# Recognition of a DUF6292 domain by a nanobody

The target is a DUF6292 domain-containing protein from the Pseudonocardiaceae. Its binding site spans a set of strands, the loops beside them and the C-terminal tail, and mixes acidic side chains with nonpolar patches. The binder is a 114-residue nanobody, numbered sequentially along its chain rather than by an antibody convention. All structures and binding changes here are computational predictions, not measurements.

Target sequence: MPVRHPHTRDAVWGHLAEVTEALGVGLESCTVDHDSPISAYVALDERLPTHPERDVALLWDEIHGWAVAIETHSGEDLIVLRYLGGETATPRPAQVARFVTAVREDDHSVGQLTPPDFGVLPALNE

Starting nanobody: QVQLVETGGGLVQPGGSLRLSCTASGFTRSYFKLTWYRQAPGKQRELVAVILPLSDYTNYTDSVRGRFTISRDNTKNMVYLQMNSLKPEDTAVYYCNVRGSSSWGQGTQVTVSS

This is the structural model for those sequences.
Amino acid sequence: MPVRHPHTRDAVWGHLAEVTEALGVGLESCTVDHDSPISAYVALDERLPTHPERDVALLWDEIHGWAVAIETHSGEDLIVLRYLGGETATPRPAQVARFVTAVREDDHSVGQLTPPDFGVLPALNE
Amino acid sequence: QVQLVETGGGLVQPGGSLRLSCTASGFTRSYFKLTWYRQAPGKQRELVAVILPLSDYTNYTDSVRGRFTISRDNTKNMVYLQMNSLKPEDTAVYYCNVRGSSSWGQGTQVTVSS
């Protein structure tokens, strides 16, 4: 498998800032864990019509890119509904926004059900 | 809010095995990444292993690769660290963490001594 360079903290925050702006949510809704592999969690306030009783999260990490998931009541499990996929873990913010809209509209022409793999990172603690 | 409980540590001879367990609770929202860390006396806390919730992706620090295995049992809401072929340099307090939370458990002591 190809080895990809880890993202920098600044690059991740820059991408998240642009995506959250495109989605109309604030950075206060984001949690970023900078330890490798870098990951982020974005709480979305709106529920999906297909799962009106569940909280919705937009998830990101360096390996899988963006995904939309619903949360259990306990908050200990995620059910990933769809991965954005594509060629990069950090696509243009408009592509992420279009993906979220497609999930909200139950439009299956955007995204994929299987997790993508954007590369194997180097060993931890580097 | 988030509560982390680590168990399974102990005293073991070099070459021995231990399995650590981590229970994470108190979420109002989902967790994302599960990580084991360790801290030896006088040293900074270091990453040991990670498992991502979006798939079965795992990764390890080089000093433990091939000896330690992180795994998850969603039915029991548990994360494990199987430690085989233990060495004296693995002696440390082991901690689990979720999503880089600033909340830490008490950890579990692993001592590898002949």

At the outset, the binder's CDR1 forms salt bridges, from Arg29 to target Asp55 and Glu71 and from Lys33 to target Asp33. CDR2 lies over target Pro37, Ile63 and His64, while the framework meets the tail around target Leu124. Each variant carries substitutions in the binder and is compared with the parent sequence, the best design up to that point.

## R29A, R99F and G100A

Together, R29A, R99F and G100A leave the nanobody a much stronger predicted binder. In CDR1, Ala29 gives up the arginine's salt bridges and its hydrogen bond to target Tyr41, a residue against which binder Tyr31 now packs. In CDR3, Arg99 only grazes the target, whereas Phe99 rests on target Thr31. Ala100 keeps the glycine's backbone hydrogen bond to target Asp33.

An aromatic ring may suit the strand surface better than a flexible, charged chain, although no substitution can be credited alone. This variant becomes the parent sequence.

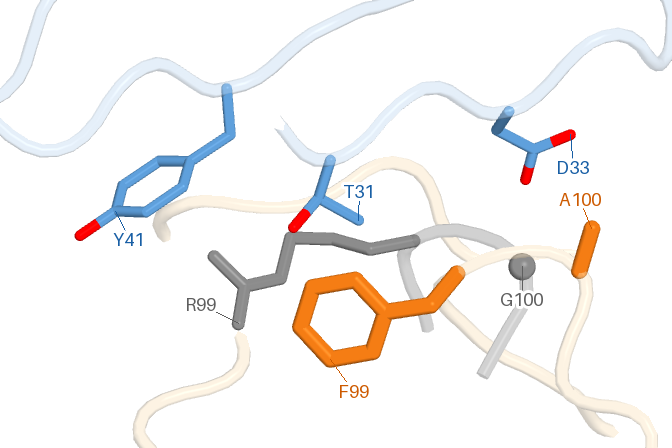
R99F and G100A beside target Thr31, Asp33 and Tyr41, with old side chains in gray, new ones in orange and target residues in blue. In every panel, a dashed line is a polar contact in that particular model; the text goes by what most predictions agree on, which may be fewer bonds.

## S30R, K33R and Y57F

With S30R, K33R and Y57F, the binder is predicted to engage the target far less readily. No reliable pose emerges, so only the parent's contacts offer clues. There, binder Ser30 touches target Asp77, and Tyr57 in CDR2 covers target Pro37 and Ile63. Binder Lys33 pairs with target Asp33 and hydrogen-bonds to the backbone of Asp35 and Pro37. Arginine preserves the charge, but its broad, flat tip may not fit that arrangement.

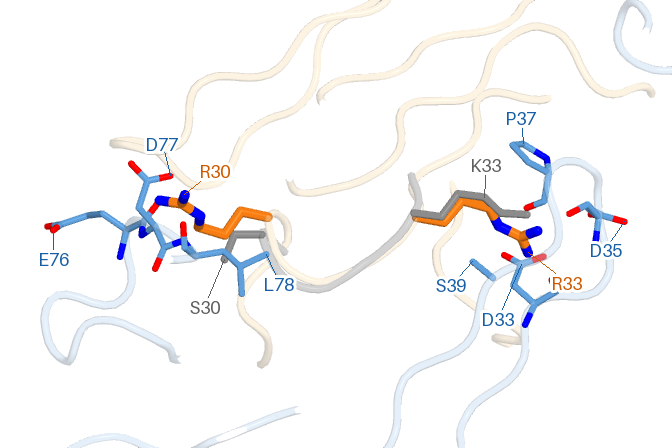
K33R and S30R laid onto the parent's pose, near target Asp33, Asp35, Pro37 and Asp77.

## T28V, P53T and L54V

Under T28V, P53T and L54V, predicted binding rises sharply. In CDR1, Thr28 touches target Gly75, whereas the nonpolar Val28 packs on target Asp77 and Leu78. In CDR2, Val54 exchanges the leucine's contacts with target Leu59, His64, Ala67 and Tyr83 for Val80. Thr53 makes no lasting contact, though removing proline may let the loop relax.

Elsewhere, binder Phe32 gains target Ser39 and Leu59, and Lys33 adds a hydrogen bond to that serine, while binder Ser30 and Tyr31 lose their recent contacts. The gain plausibly reflects better seating of both loops. This variant becomes the parent sequence and is the reference for what follows.

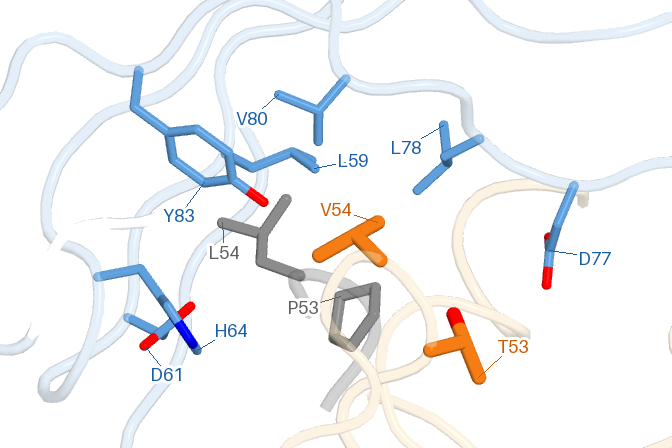
L54V and P53T among target Leu59, His64, Leu78, Val80 and Tyr83.

## F27W, V54W and F99Y

The computed outcome of F27W, V54W and F99Y is a large loss of binding. Neither residue at binder position 27 holds a contact. Trp54 keeps target Val80 and reaches Leu59 and Asp61. Tyr99 retains the phenylalanine's packing, which in the parent extends over target Thr31, Asp33, Ser39, Ala40 and Tyr41, and adds hydrogen bonds to the target backbone.

However, binder Ser55 loses its hydrogen bond to target His64, and framework Glu46 loses its bond to target Asn125. Added bulk may displace the binder enough to outweigh the new contacts.

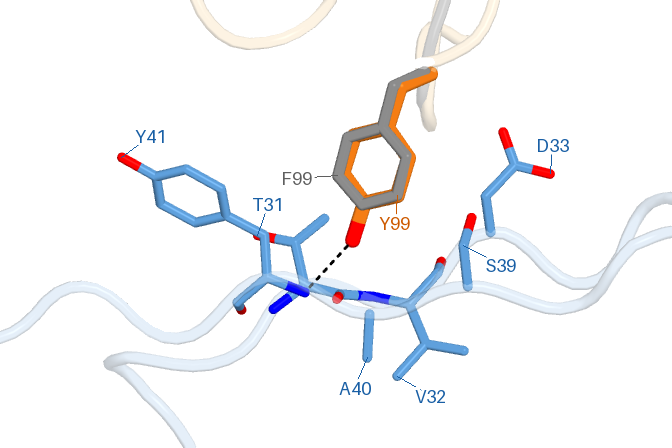
F99Y against target Thr31, Val32, Asp33, Ser39, Ala40 and Tyr41.

## Y31W, F32G and V50Y

Introducing Y31W, F32G and V50Y yields a far weaker binder in the model, and the pose shifts. Trp31 loses the tyrosine's marginal contact with target Asp77. Gly32 removes the ring that lies on target Ser39, Leu59 and Leu78. In CDR2, Tyr50 keeps target Pro37 but trades Leu124 for Met1, and binder Glu46 and Leu47 release target Asn125. Stripping one nonpolar patch while crowding another is a likely explanation.

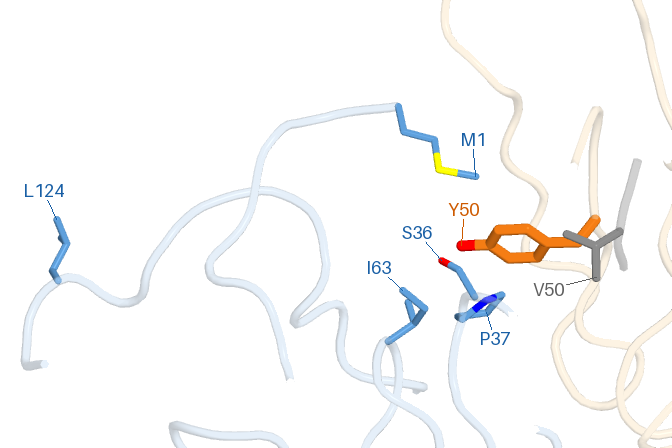
V50Y with target Met1, Pro37, Ile63 and Leu124.

## V28S, S55K and N59F

Carrying V28S, S55K and N59F, the nanobody is expected to bind much less readily. Ser28 replaces the valine's packing with a backbone hydrogen bond to target Gly75. In CDR2, Lys55 still touches target Pro115 but loses His64. Binder Asn59 normally hydrogen-bonds to the backbone of target Pro122 and packs on Leu124; Phe59 does neither. Binder Leu47 and Val50 also lose tail contacts, suggesting that the small amide helps hold the tail in place.

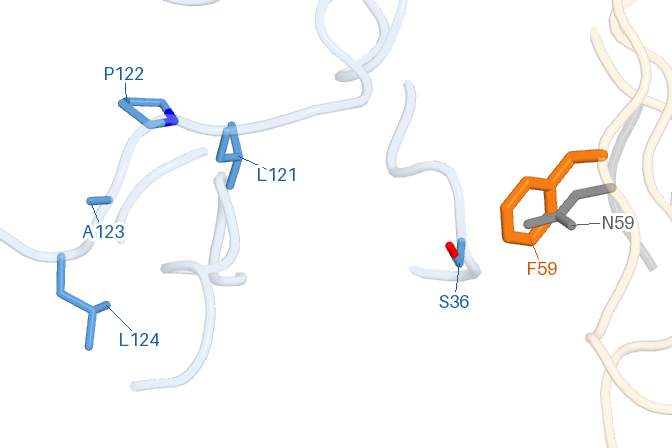
N59F near target Ser36 and the tail from Leu121 to Leu124.

## K33N, S55Q and V98N

With K33N, S55Q and V98N, modelled binding falls steeply, and no dependable pose is found. Asparagine at binder position 33 is shorter than lysine and uncharged, so it cannot form the salt bridge to target Asp33. Gln55 lengthens a side chain that already reaches target His64, and Asn98 replaces a CDR3 valine at the fringe of the interface. The missing charge is a reasonable suspect, but it is not tested alone.

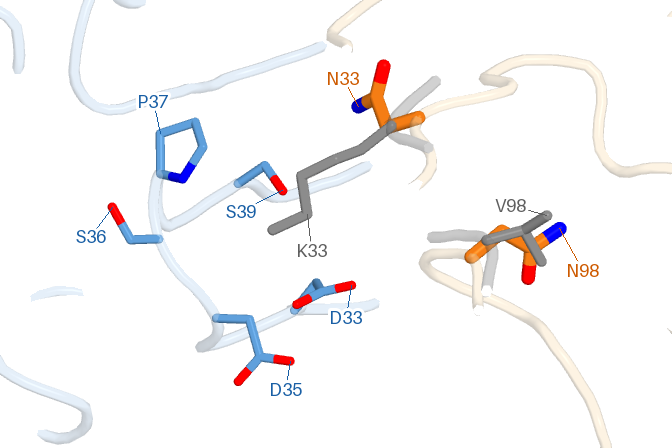
K33N and V98N laid onto the parent's pose, near target Asp33, Asp35, Pro37 and Ser39.

## Y31F, T53I and A100G

The result of Y31F, T53I and A100G is no real change in predicted binding. Phe31 packs on target Glu76 instead of brushing Asp77, and Ile53, like threonine, has no stable partner. Gly100 loses the backbone hydrogen bond to target Asp33. The binder's Glu46 also lets go of target Asn125, and its Ser55 of target Pro115. These contacts appear dispensable, unless small effects cancel. The parent sequence is retained.

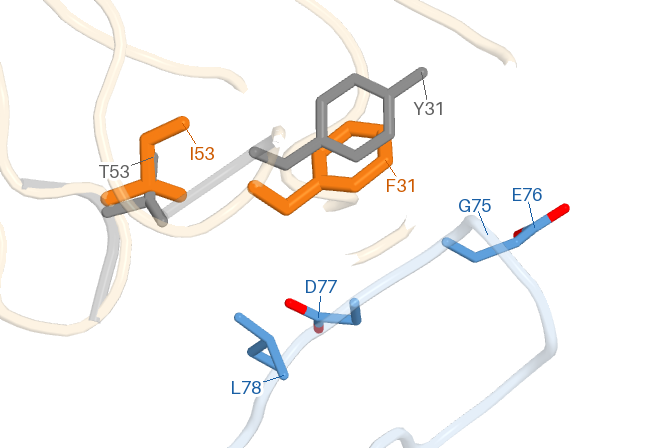
Y31F and T53I with the target stretch from Gly75 to Leu78.

## Y31D, L52F and Y57R

The substitutions Y31D, L52F and Y57R make for a much weaker predicted binder. Asp31 places a negative charge next to target Asp77. In CDR2, Phe52 keeps the leucine's contacts with target Pro37 and Asp61 and adds His64. Arg57 hydrogen-bonds to target His64 and the Pro116 backbone but abandons the tyrosine's packing on Pro37. Framework Glu46, Tyr60 and Thr61 lose hydrogen bonds to the target's tail. Charge repulsion and a loosened tail could both contribute.

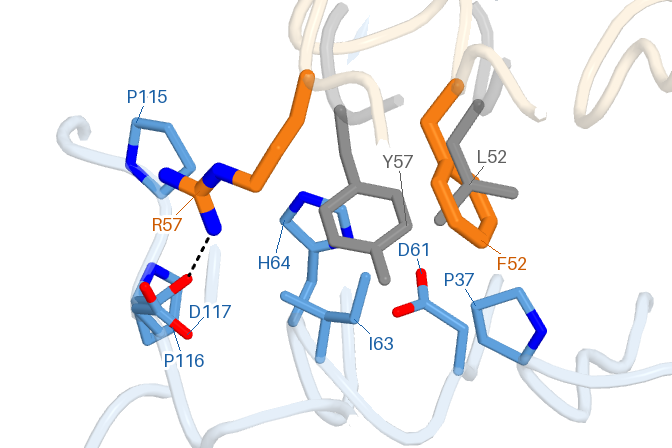
Y57R and L52F near target Pro37, Asp61, Ile63, His64 and Pro116.

## V28I, V54P and D56G

Given V28I, V54P and D56G, the nanobody binds far less readily in the prediction. Ile28 gains target Thr72 and a backbone hydrogen bond to Asp77 but leaves Leu78. Pro54 moves from target Val80 to His64 and Pro115, while binder position 56 lacks a steady contact before and after. Proline restricts a backbone and glycine frees it, so CDR2 may be reshaped. Framework hydrogen bonds to target Leu124 and Asn125 also disappear.

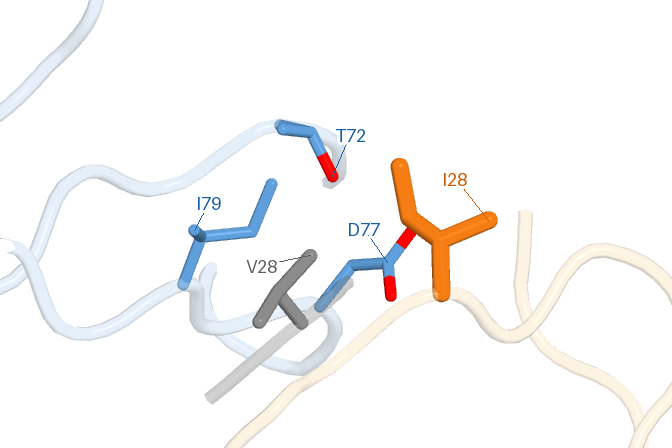
V28I near target Thr72, Asp77 and Ile79, with the old binder laid onto the new pose.

## V54N, Y57G and F99Y

Computed binding drops heavily with V54N, Y57G and F99Y, and the binder has no convincing placement. Asn54 puts a polar amide where valine meets target Val80. Gly57 deletes the ring covering target Pro37, Ile63 and His64, and Tyr99 adds a hydroxyl at the strand surface. Lost nonpolar packing in CDR2 is a plausible cause.

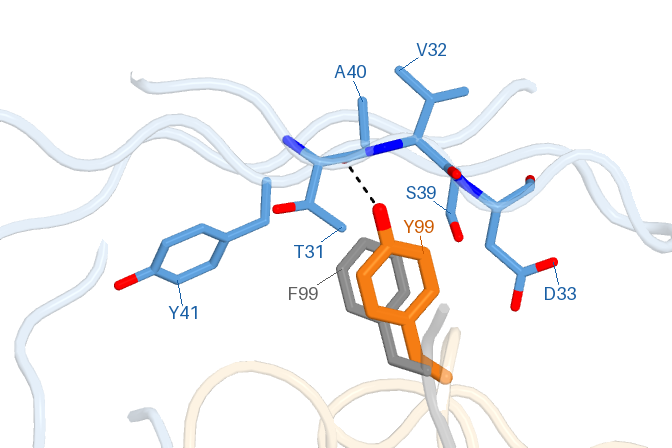
F99Y beside target Thr31, Asp33, Ser39 and Tyr41.

## F32L, L52N and F99Y

The predicted outcome of F32L, L52N and F99Y is a severe loss of binding, without a trustworthy pose. Leu32 offers less surface than phenylalanine to target Leu59 and Leu78, and Asn52 makes the contact with target Pro37 polar. Every variant containing Tyr99 fares poorly, but each has other substitutions, so the hydroxyl's role remains uncertain.

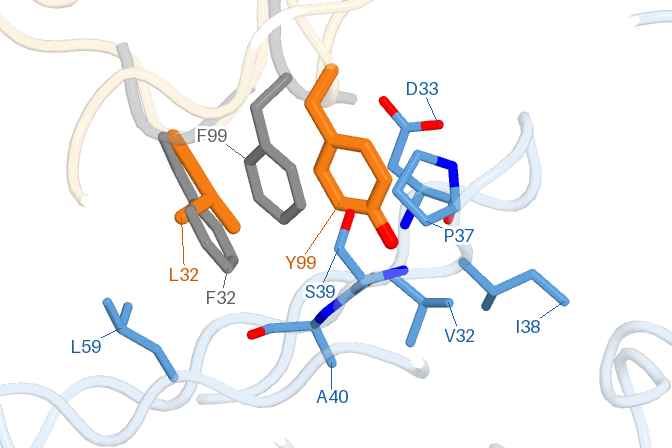
F99Y and F32L laid onto the parent's pose, near target Asp33, Ser39, Ala40 and Leu59.

## Y31R, L52F and S55R

Combining Y31R, L52F and S55R leaves a far weaker binder in the model. Arg31 gains a salt bridge to target Glu76, and Phe52 adds contact with target Ser39. Arg55 still packs on target His64 and Pro115 but lacks the serine's hydrogen bond. Binder Glu46, Leu47 and Thr61 all lose their bonds to target Asn125. Larger CDR2 side chains may disturb the fit more than the salt bridge can repay.

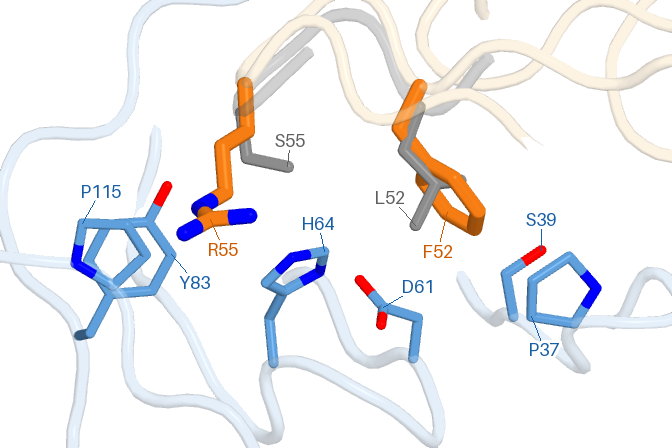
S55R and L52F near target Pro37, Ser39, Asp61, His64 and Pro115.

## K33R, L52N and N59D

With K33R, L52N and N59D, the binder is expected to recognize the target much less readily, and its position cannot be assigned with confidence. Arg33 alters the group that meets target Asp33, while Asn52 again removes nonpolar surface from target Pro37. Asp59 lacks the side-chain donor that asparagine can offer the backbone of target Pro122, and brings negative charge to an acidic site. Any of these could be responsible.

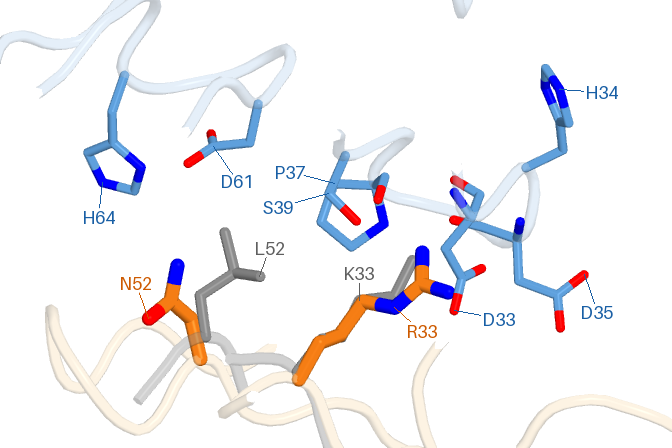
K33R and L52N laid onto the parent's pose, near target Asp33, Asp35, Pro37 and Asp61.

## F32H, T53I and N59P

Predicted binding declines greatly with F32H, T53I and N59P. His32 keeps target Leu59 but loses Ser39 and Leu78. Pro59 touches target Pro37 instead of Pro122 and Leu124, and the framework's bonds to target Asn125 vanish. Ile53 makes no steady contact and was tolerated earlier, which points toward binder positions 32 and 59.

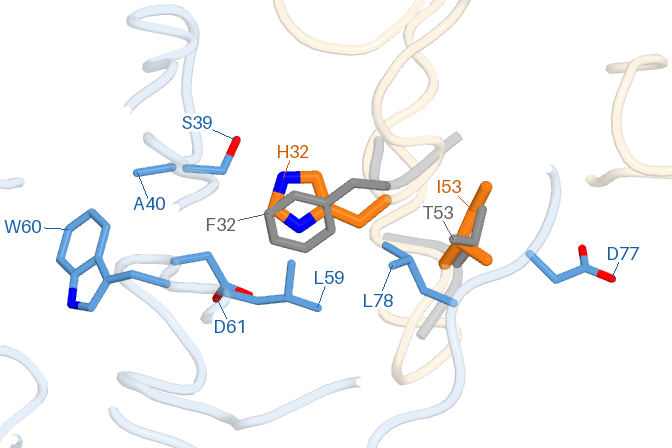
F32H and T53I near target Ser39, Leu59, Asp77 and Leu78.

## N59K, F99V and A100Y

The modelled effect of N59K, F99V and A100Y is a large loss of binding. Lys59 turns from the tail to hydrogen-bond with target Ser36, and binder Leu47 loses target Leu124 and Asn125. Val99 retains only target Asp33 from the phenylalanine's broad footprint. Tyr100 reaches target Thr31 and Tyr41 but forfeits the backbone bond to Asp33. A ring at the neighboring position apparently cannot make up for the combined losses.

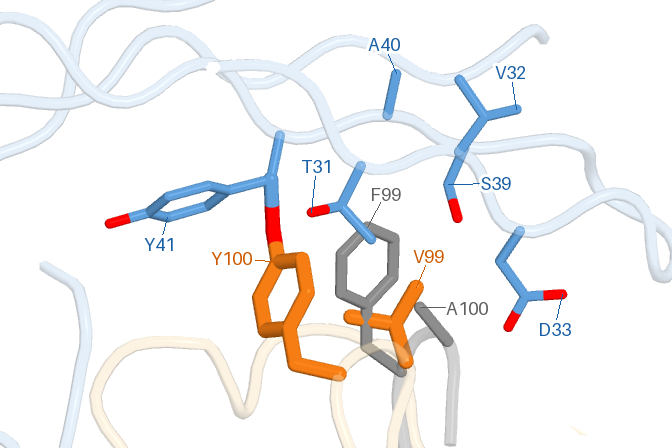
F99V and A100Y against target Thr31, Asp33, Ser39 and Tyr41.

## What the target asks of a binder

The best design carries T28V, R29A, P53T, L54V, R99F and G100A. It is predicted to bind far better than the starting nanobody, with a confidently modelled interface.

Final sequence: QVQLVETGGGLVQPGGSLRLSCTASGFVASYFKLTWYRQAPGKQRELVAVILTVSDYTNYTDSVRGRFTISRDNTKNMVYLQMNSLKPEDTAVYYCNVFASSSWGQGTQVTVSS

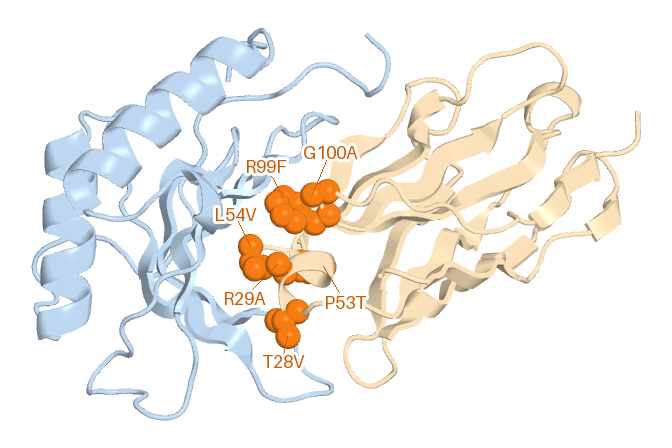
The final complex, with the target in pale blue, the binder in pale orange and side chains that differ from the start as orange spheres.

Because substitutions are tested in groups, preferences at single positions are inferences. The predictions favor phenylalanine at binder position 99, spread over the target strands from Thr31 to Tyr41, and at binder position 32, against target Leu59 and Leu78. Compact nonpolar side chains suit the surrounding patches: binder Val28 on target Leu78, Ala29 on Tyr41, Val54 on Val80, and Val50 and Leu52 on Pro37, which binder Tyr57 also covers.

The favored polar contacts seem to depend on exact size. Binder Lys33 pairs with target Asp33 and nearby backbone, Ser55 bonds to target His64, and Asn59 joins framework Leu47, Tyr60 and Thr61 in holding the target's tail. Binder positions 31, 53 and 100 appear to accept modest changes.

The predictions disfavor replacing binder Lys33 or Asn59, shrinking the aromatic side chains at 32, 57 and 99, crowding CDR2, and placing acidic groups near target carboxylates. Extra hydrogen bonds or salt bridges offer no predicted advantage in variants that also loosen the fit elsewhere.